# Replacing residues in a nanobody against a DUF4258 protein

The target is a DUF4258 domain-containing protein from Burkholderiales: MPRKPTKNQWETLIRHLSVESGSVFFTRHALARMRERQITRLQVLEVLQRGVIRREPEPDIKTGHTLCRMERAITGRNIGVVLALEDASAGAGIVVTALLIGE

The binder is a nanobody (VHH) that starts as: QLQLVESGGGLVQAGGSLRLSCTASGRTGLMGWFRQGPGKEREFVALIFVSGGFTYYADSVKGRFTISRDNAKNTLYLQMNSLKSEDTAVYYCAANPKPGYFTEADFYWGKGTRVTVSS

Backbone model:
Amino acid sequence: MPRKPTKNQWETLIRHLSVESGSVFFTRHALARMRERQITRLQVLEVLQRGVIRREPEPDIKTGHTLCRMERAITGRNIGVVLALEDASAGAGIVVTALLIGE
Amino acid sequence: QLQLVESGGGLVQAGGSLRLSCTASGRTGLMGWFRQGPGKEREFVALIFVSGGFTYYADSVKGRFTISRDNAKNTLYLQMNSLKSEDTAVYYCAANPKPGYFTEADFYWGKGTRVTVSS
């Protein structure tokens, strides 16, 4: 059976991508959702750098990518950021969307 | 200044195939293809991260288009199969040489190559 990366391994990867030598691309869709929900790029980066995963990451069987949602409360709002990653050792990620959790 | 030169565009019948190329003048870390159809805004098609080869596609082209890269030639490719009339557009090569946080605004752009799909 393939071993699943732990929540902490995914969080560590995502923090690494968002701070150091990694690459993160924001889709136009993600930027539109951010504008609609008044979520800034800086807030997204803070979520990726200091947030946690609360839902089990889900593989997308069509692409083989894993969708991870990082969450962090910022200024009284619980912000979620969904990142697509190739695997738990990826050097890059795609911000698919950003959302307000519990609203 | 990073320069990007596309080639391979042309006229093709629906159901046909075409391969686009883009040669970069310097180092690239993230490359991709975008397109702008008649009367439409420019839209994302595909991305590839040069390190590791992670690819990402727009839903409209998944399973039909394949992005790839020849690192030795510093050349990006887009293999387009099962072409449809809605794929008619000017196709632009895009790239950024550094790691970081990117949007479309952070790319260097080629001048584009025209693809026309006749029905």
């Amino acid at each position: 059976m393939p071993r699943k990366p732990t929540k902490n391994q995914w969080e560590t990867l995502i923090r690494h991508l968002s701070v150091e030598s990694g690459s993160v691309f924001f889709t136009r869709h993600a930027l539109a959702r951010m504008r609609e929900r008044q979520i800034t790029r800086l807030q997204v980066l803070e979520v990726l750098q200091r947030g946690v995963i609360r839902r089990e990451p889900e593989p997308d069987i069509k692409t083989g990518h894993t969708l991870c949602r990082m969450e962090r409360a910022i200024t009284g709002r619980n912000i979620g950021v969904v990142l697509a990653l190739e695997d738990a050792s990826a050097g890059a990620g795609i911000v698919v969307t950003a959302l307000l959790i519990g609203e | 200044q990073l320069q990007l030169v596309e080639s391979g565009g042309g006229l093709v019948q629906a159901g046909g195939s075409l391969r686009l190329s883009c040669t970069a003048s310097g180092r690239t870390g993230l490359m991709g293809w975008f397109r702008q159809g008649p009367g439409k805004e420019r839209e994302f098609v595909a991305l590839i991260f040069v390190s590791g080869g992670f690819t990402y596609y727009a839903d409209s082209v998944k399973g039909r288009f394949t992005i790839s890269r020849d690192n030795a030639k510093n050349t990006l490719y887009l293999q387009m199969n099962s072409l449809k009339s809605e794929d008619t557009a000017v196709y632009y090569c895009a790239a950024n040489p550094k790691p970081g946080y990117f949007t479309e605004a952070d790319f260097y752009w080629g001048k584009g190559t025209r693809v026309t799909v006749s029905s």

The site centers on a target strand running from S23 to F26 and on a nearby patch that includes H65, A92, G93 and I94. Helices contribute the target's S18, R28, L31 and L45. Numbering is sequential along each chain and follows no antibody scheme.

All structures and changes in binding here are predictions, not measurements. Each round makes one replacement in the current lead, the best-ranked design so far.

## 1. What does F102Y do in CDR3, the third binding loop?

F102Y ranks about the same, so the starting design remains the current lead. Both residues pair their backbone with the target's V24 and F26 and rest against F25. Tyrosine also reaches target G22, while binder Y101 loses its hydrogen bond to target V19. The gain and loss may offset each other.

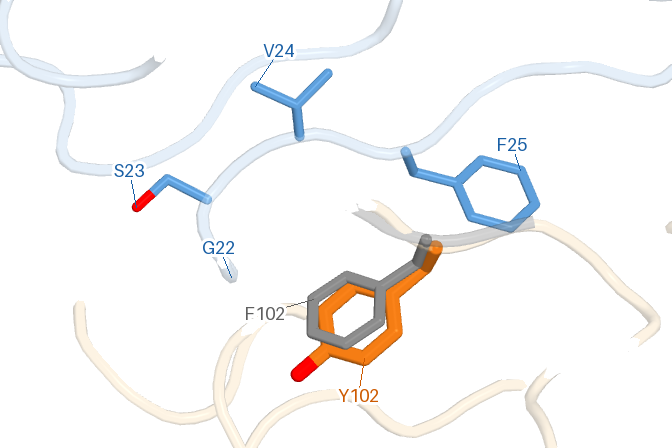
F102Y is shown with the old side chain in gray, the new one in orange, and target G22, S23, V24 and F25 in blue. Here and below, any dashes link polar atoms that lie close in one sampled model; the discussion ignores those that don't recur across predictions.

## 2. How does E104Q fare further along CDR3?

E104Q ranks far worse. The binder's glutamate forms a salt bridge with target R28, whereas the glutamine variant cannot be placed reliably on the target. Glutamine is similar in size but neutral, which suggests that the charge matters in this design.

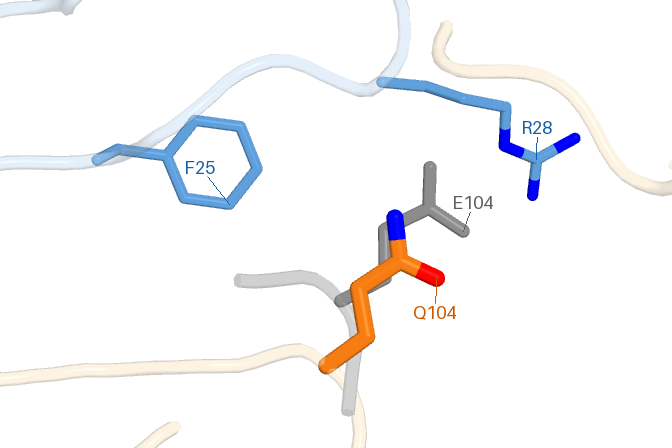
E104Q is overlaid on the earlier design's pose, beside target F25 and R28.

## 3. What about E104D at the same position?

E104D is predicted to bind worse. Aspartate keeps the negative charge, yet this variant also has no dependable binding arrangement. Its shorter side chain may struggle to reach target R28 as glutamate does.

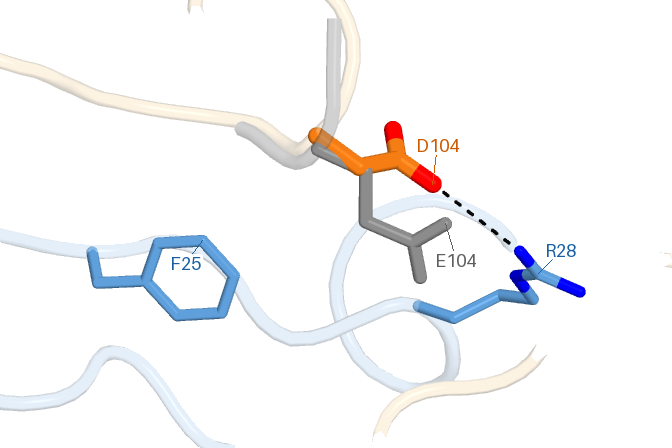
E104D appears with target F25 and R28.

## 4. What follows from Y101L in CDR3?

Y101L ranks better and becomes the current lead. Tyrosine hydrogen-bonds to the backbone of target S18 and V19 and lies against S18, V24 and L45. Leucine retains only V24 in this model, and binder Y56 loses touch with target T27. A smaller nonpolar residue may sit more comfortably here, but the contacts alone do not explain the gain.

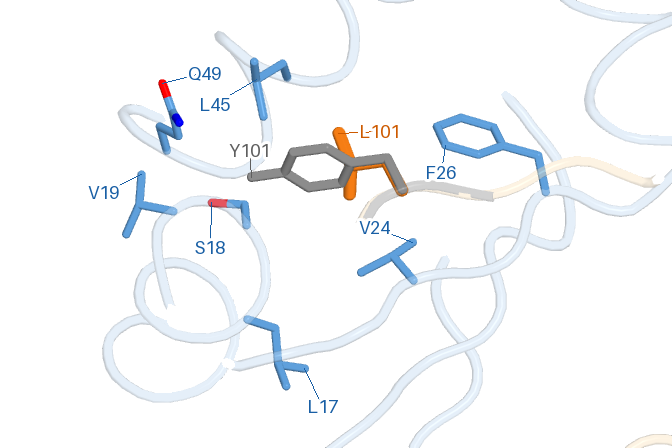
Y101L is drawn among target residues including S18, V19, V24 and L45.

## 5. How does F49K compare, in CDR2?

F49K is computed to be highly unfavorable. The binder's phenylalanine sits against target S23, A92 and I94, while the lysine variant yields no trustworthy complex. Putting a flexible, charged chain on this largely nonpolar patch is probably costly.

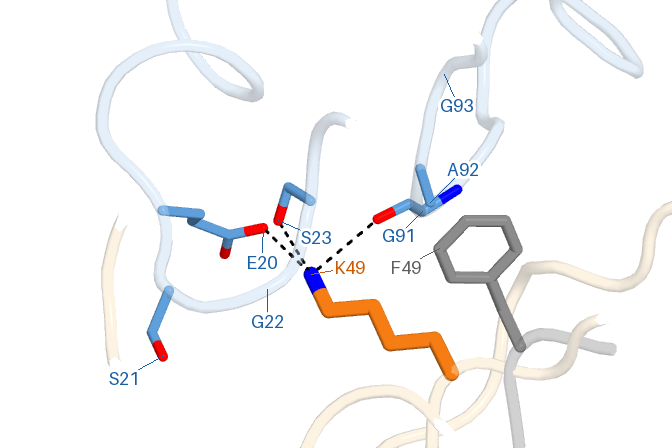
F49K is shown near target residues including S23, G91, A92 and G93.

## 6. What happens with G100K in CDR3?

G100K ranks far worse. Glycine's backbone hydrogen-bonds to target G22, S23 and V24. Lysine keeps only the V24 bond and leans on target E20, while binder P99 picks up a bond to target S23. A side chain here likely disturbs the close approach of the two backbones.

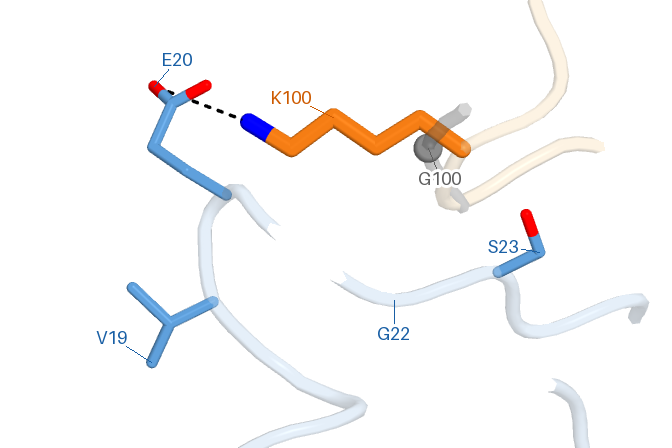
G100K appears beside target V19, E20, G22 and S23.

## 7. Where does G52K, in CDR2, rank?

G52K ranks worse than the current lead. Glycine only grazes target E86, whereas lysine hydrogen-bonds to the backbone of target S89 and touches G91. Binder P99 and F102 gain contact with target S21 and G22, respectively, but binder G100 loses its backbone bond to target V24. That pairing may be worth more than the additions.

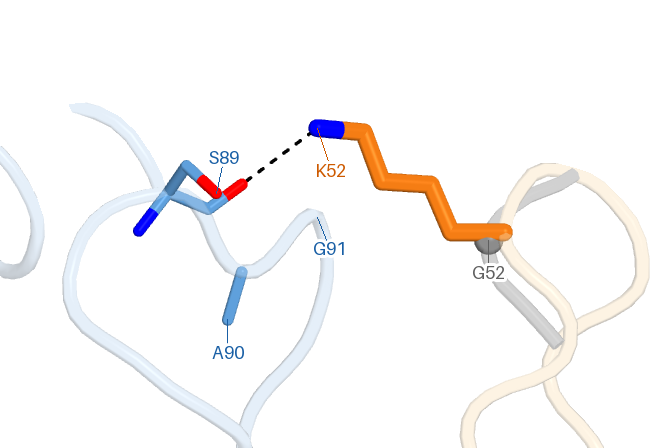
G52K is drawn with target S89, A90 and G91.

## 8. What is the effect of F54S in CDR2?

With F54S, the nanobody is predicted to bind far worse. The phenylalanine ring spreads across target H65, L85, E86, A92, G93 and I94. Serine offers just a hydrogen bond to target E86, apparently a poor exchange for so much covered surface.

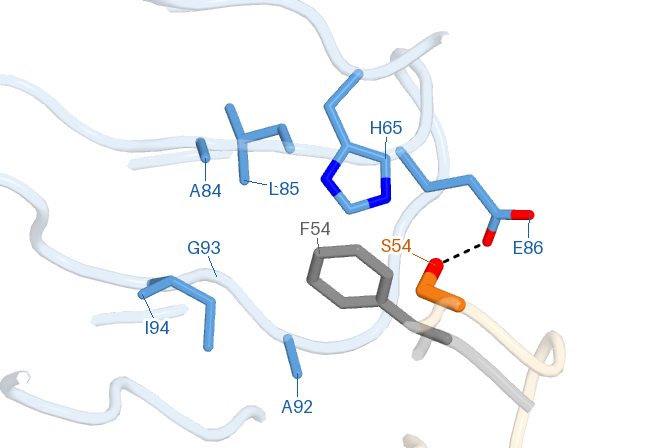
F54S is shown with target residues including H65, E86, A92 and I94.

## 9. How does G100F turn out?

G100F is computed to be unfavorable. Position 100 gives up its backbone bonds to target G22, S23 and V24, and the new ring rests on S18, V19 and E20. Binder L101 takes over the pairing with target V24. As with lysine, the loop seems to shift away from a fit that glycine allows.

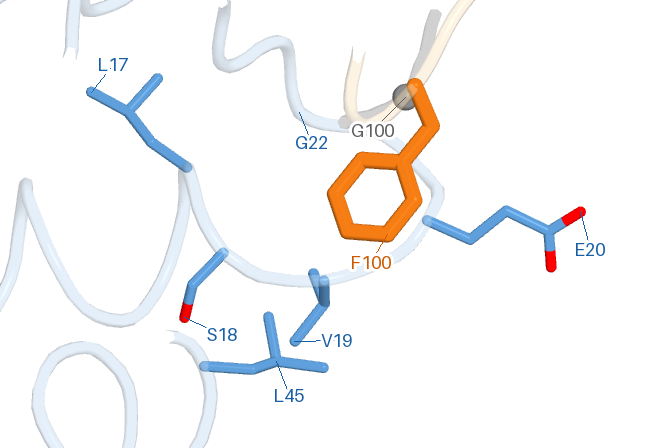
G100F appears among target residues including S18, V19, E20 and G22.

## 10. What does F49T change?

F49T ranks far worse, and its position on the target is uncertain. Threonine is uncharged, so charge cannot be the whole story at this position. Its short, branched side chain probably cannot span target S23, A92 and I94 as the ring does.

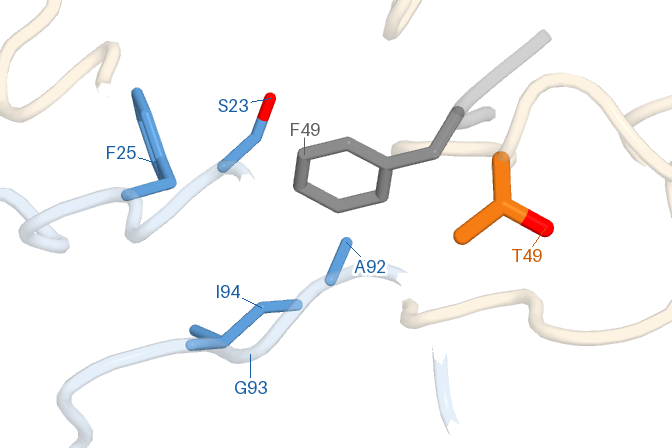
F49T is drawn beside target S23, F25, A92, G93 and I94.

## 11. What comes of G29H in CDR1?

G29H is predicted to bind better and joins Y101L in the current lead. Glycine has no consistent contact with the target, while histidine reaches a hydrogen bond with target S23. Binder L47 also gains contact with target I94, and binder Y56 with target V96. A polar partner for the serine and a snugger fit elsewhere may both contribute.

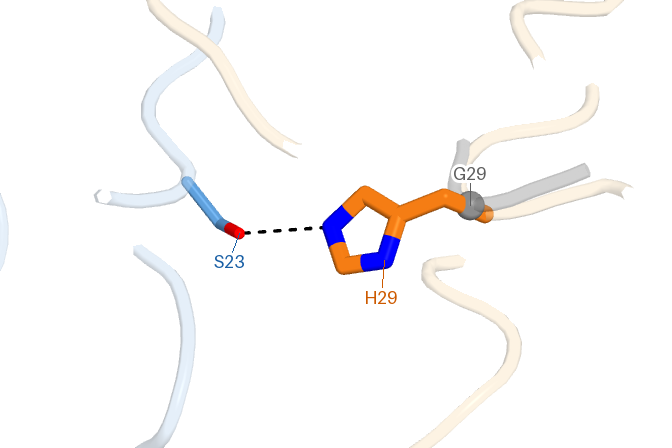
G29H is shown with target S23.

## 12. How does Y56L fare at the end of CDR2?

Y56L ranks worse. Tyrosine lies against target I94 and V96, but leucine reaches only I94, and binder L47 loses its own contact with that residue. Leucine suits a nonpolar surface chemically, so the shortfall is more likely one of reach and shape.

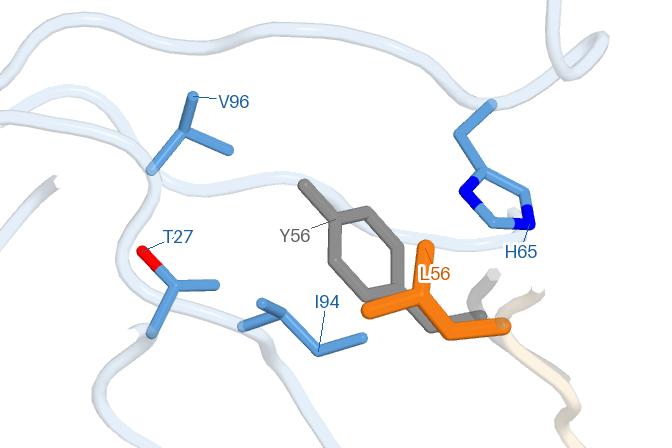
Y56L appears with target T27, H65, I94 and V96.

## 13. What does F102Y do alongside G29H and Y101L?

This time F102Y is computed to be favorable, and it is carried forward. Both rings rest on target F25, and both residues pair their backbone with target V24 and F26, so the contacts leave the gain unexplained. The contrast with round 1 suggests that a replacement's value can depend on the rest of the binder.

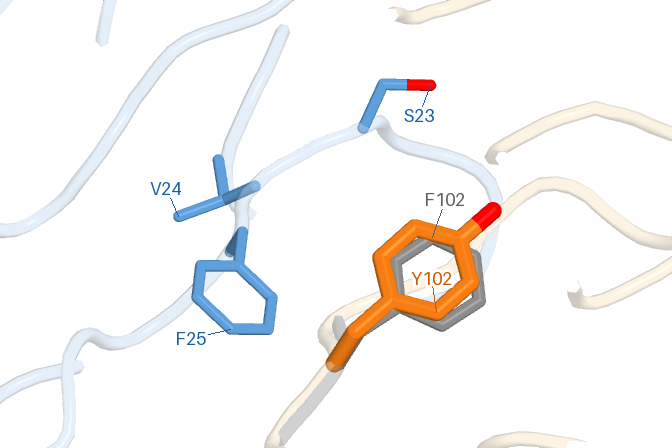
F102Y is drawn next to target S23, V24 and F25.

## 14. Where does F49Q place?

F49Q ranks far worse. Glutamine trades the ring's contacts with target S23, A92 and I94 for contact with G91 and a hydrogen bond to its backbone. Binder Y56 gains target H65, but binder L47 loses target I94 and binder F54 loses target G93. The polar bond apparently cannot make up for the lost packing.

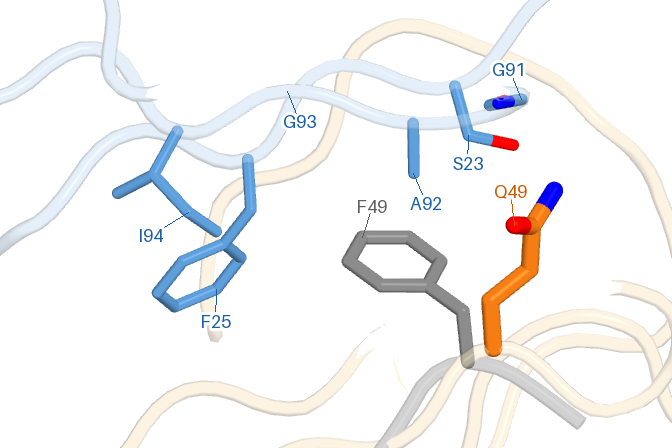
F49Q is shown among target residues including S23, G91, A92 and I94.

## 15. And what about F49I?

F49I is also predicted to bind far worse. Isoleucine touches target A92 but misses S23 and I94, while binder F54 and L101 lose target G93 and S18, respectively. Since charged, polar and aliphatic replacements all fall well short, the flat shape of the ring seems to matter here.

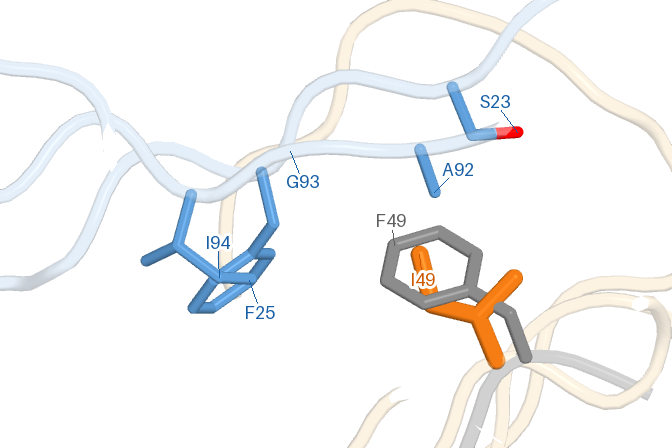
F49I appears beside target S23, F25, A92, G93 and I94.

## 16. What happens with L101K?

L101K is computed to be strongly unfavorable. In the current lead, leucine nestles against target S18, V24 and L45. Lysine merely brushes target R41, and binder G100 loses its backbone bond to target G22. A positive charge is probably a poor match for a nonpolar spot near an arginine.

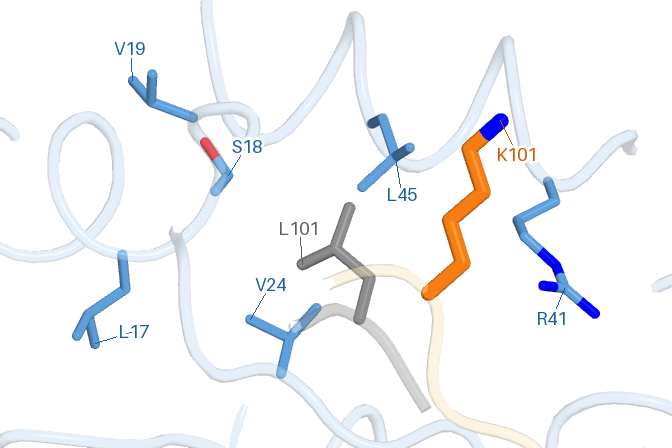
L101K is drawn with target residues including S18, V24, R41 and L45.

## 17. How does Y56G compare?

Y56G ranks far worse. Tyrosine rests on target I94, which glycine hardly reaches. Binder F49 also loses target I94, although binder F54 gains target A84. Together with the milder setback from leucine, this suggests that bulk at position 56 supports the packing around it.

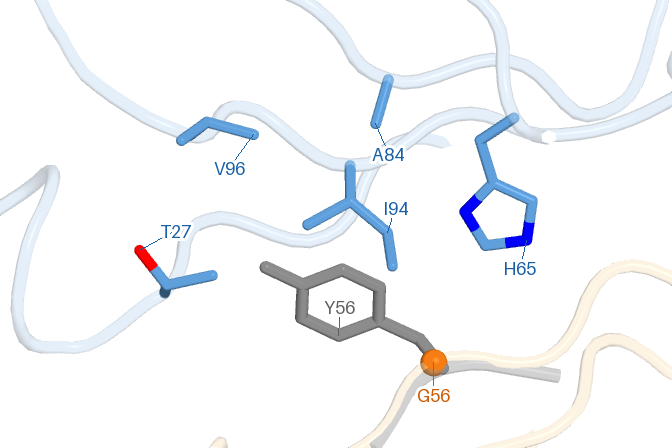
Y56G is shown with target T27, H65, A84, I94 and V96.

## 18. What is the effect of F107Y at the end of CDR3?

The F107Y variant is predicted to bind far worse. Either ring contacts target F25, but with tyrosine, binder F49 loses target I94 and binder L101 loses target S18. The added hydroxyl may be hard to accommodate and so shift the interface, though the local contact shows no clear cause.

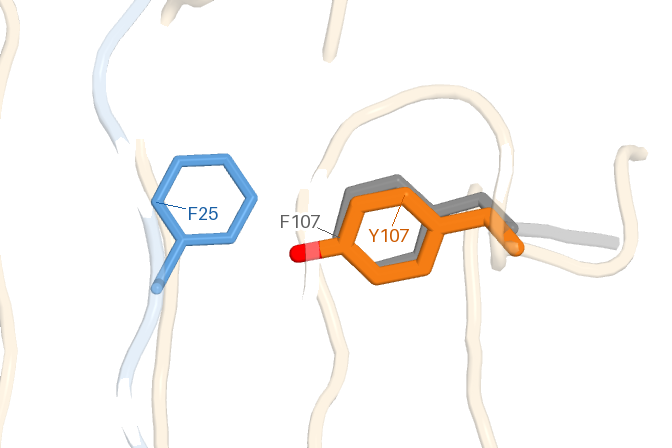
F107Y appears next to target F25.

## 19. What does F54L do?

F54L ranks worse. Leucine keeps the ring's contacts with target H65, A92, G93 and I94 but not E86. Binder Y56 gains target T27, while binder L47 loses target I94. The penalty is milder than serine's, consistent with a patch that favors broad nonpolar coverage.

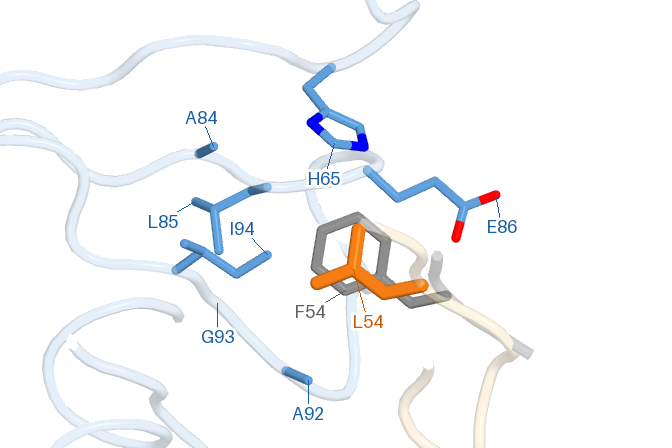
F54L is drawn among target residues including H65, E86, A92 and I94.

## Which design ranks best overall?

The current lead from round 13, carrying G29H, Y101L and F102Y, is the best of the series. It ranks far better than the start, and its interface is predicted with confidence.

Its sequence is: QLQLVESGGGLVQAGGSLRLSCTASGRTHLMGWFRQGPGKEREFVALIFVSGGFTYYADSVKGRFTISRDNAKNTLYLQMNSLKSEDTAVYYCAANPKPGLYTEADFYWGKGTRVTVSS

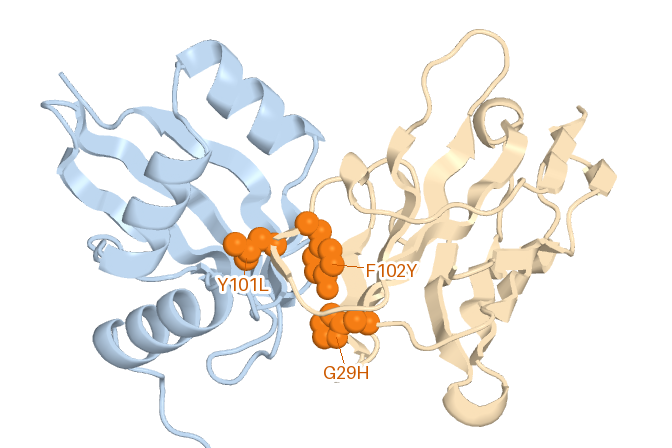
The final complex shows the target in pale blue and the binder in pale orange, with side chains that differ from the start as orange spheres.

## What does this target want from a binder?

The predictions favor aromatic rings at binder F49, F54 and Y56, gathered around target I94. Every replacement tried at these positions ranks lower, with leucine costing less than a very small residue at 54 and 56.

Along the target strand, they favor backbone pairing through binder G100 and Y102, with leucine at 101 facing target V24 and L45. Binder L47, Y102 and F107 all meet target F25, yet a ring hydroxyl is favored at 102 only in the later background and is strongly disfavored at 107.

Among polar contacts, the models favor histidine at binder position 29 as a partner for target S23, and an acidic residue near target R28. Glutamate is the preferred residue of those tried at 104, although binder E41 makes the salt bridge in the final model.

The predictions argue against lysine at binder positions 49, 52, 100 and 101, against bulk at 100, and against giving up broad ring contacts or backbone pairing for a new side-chain hydrogen bond.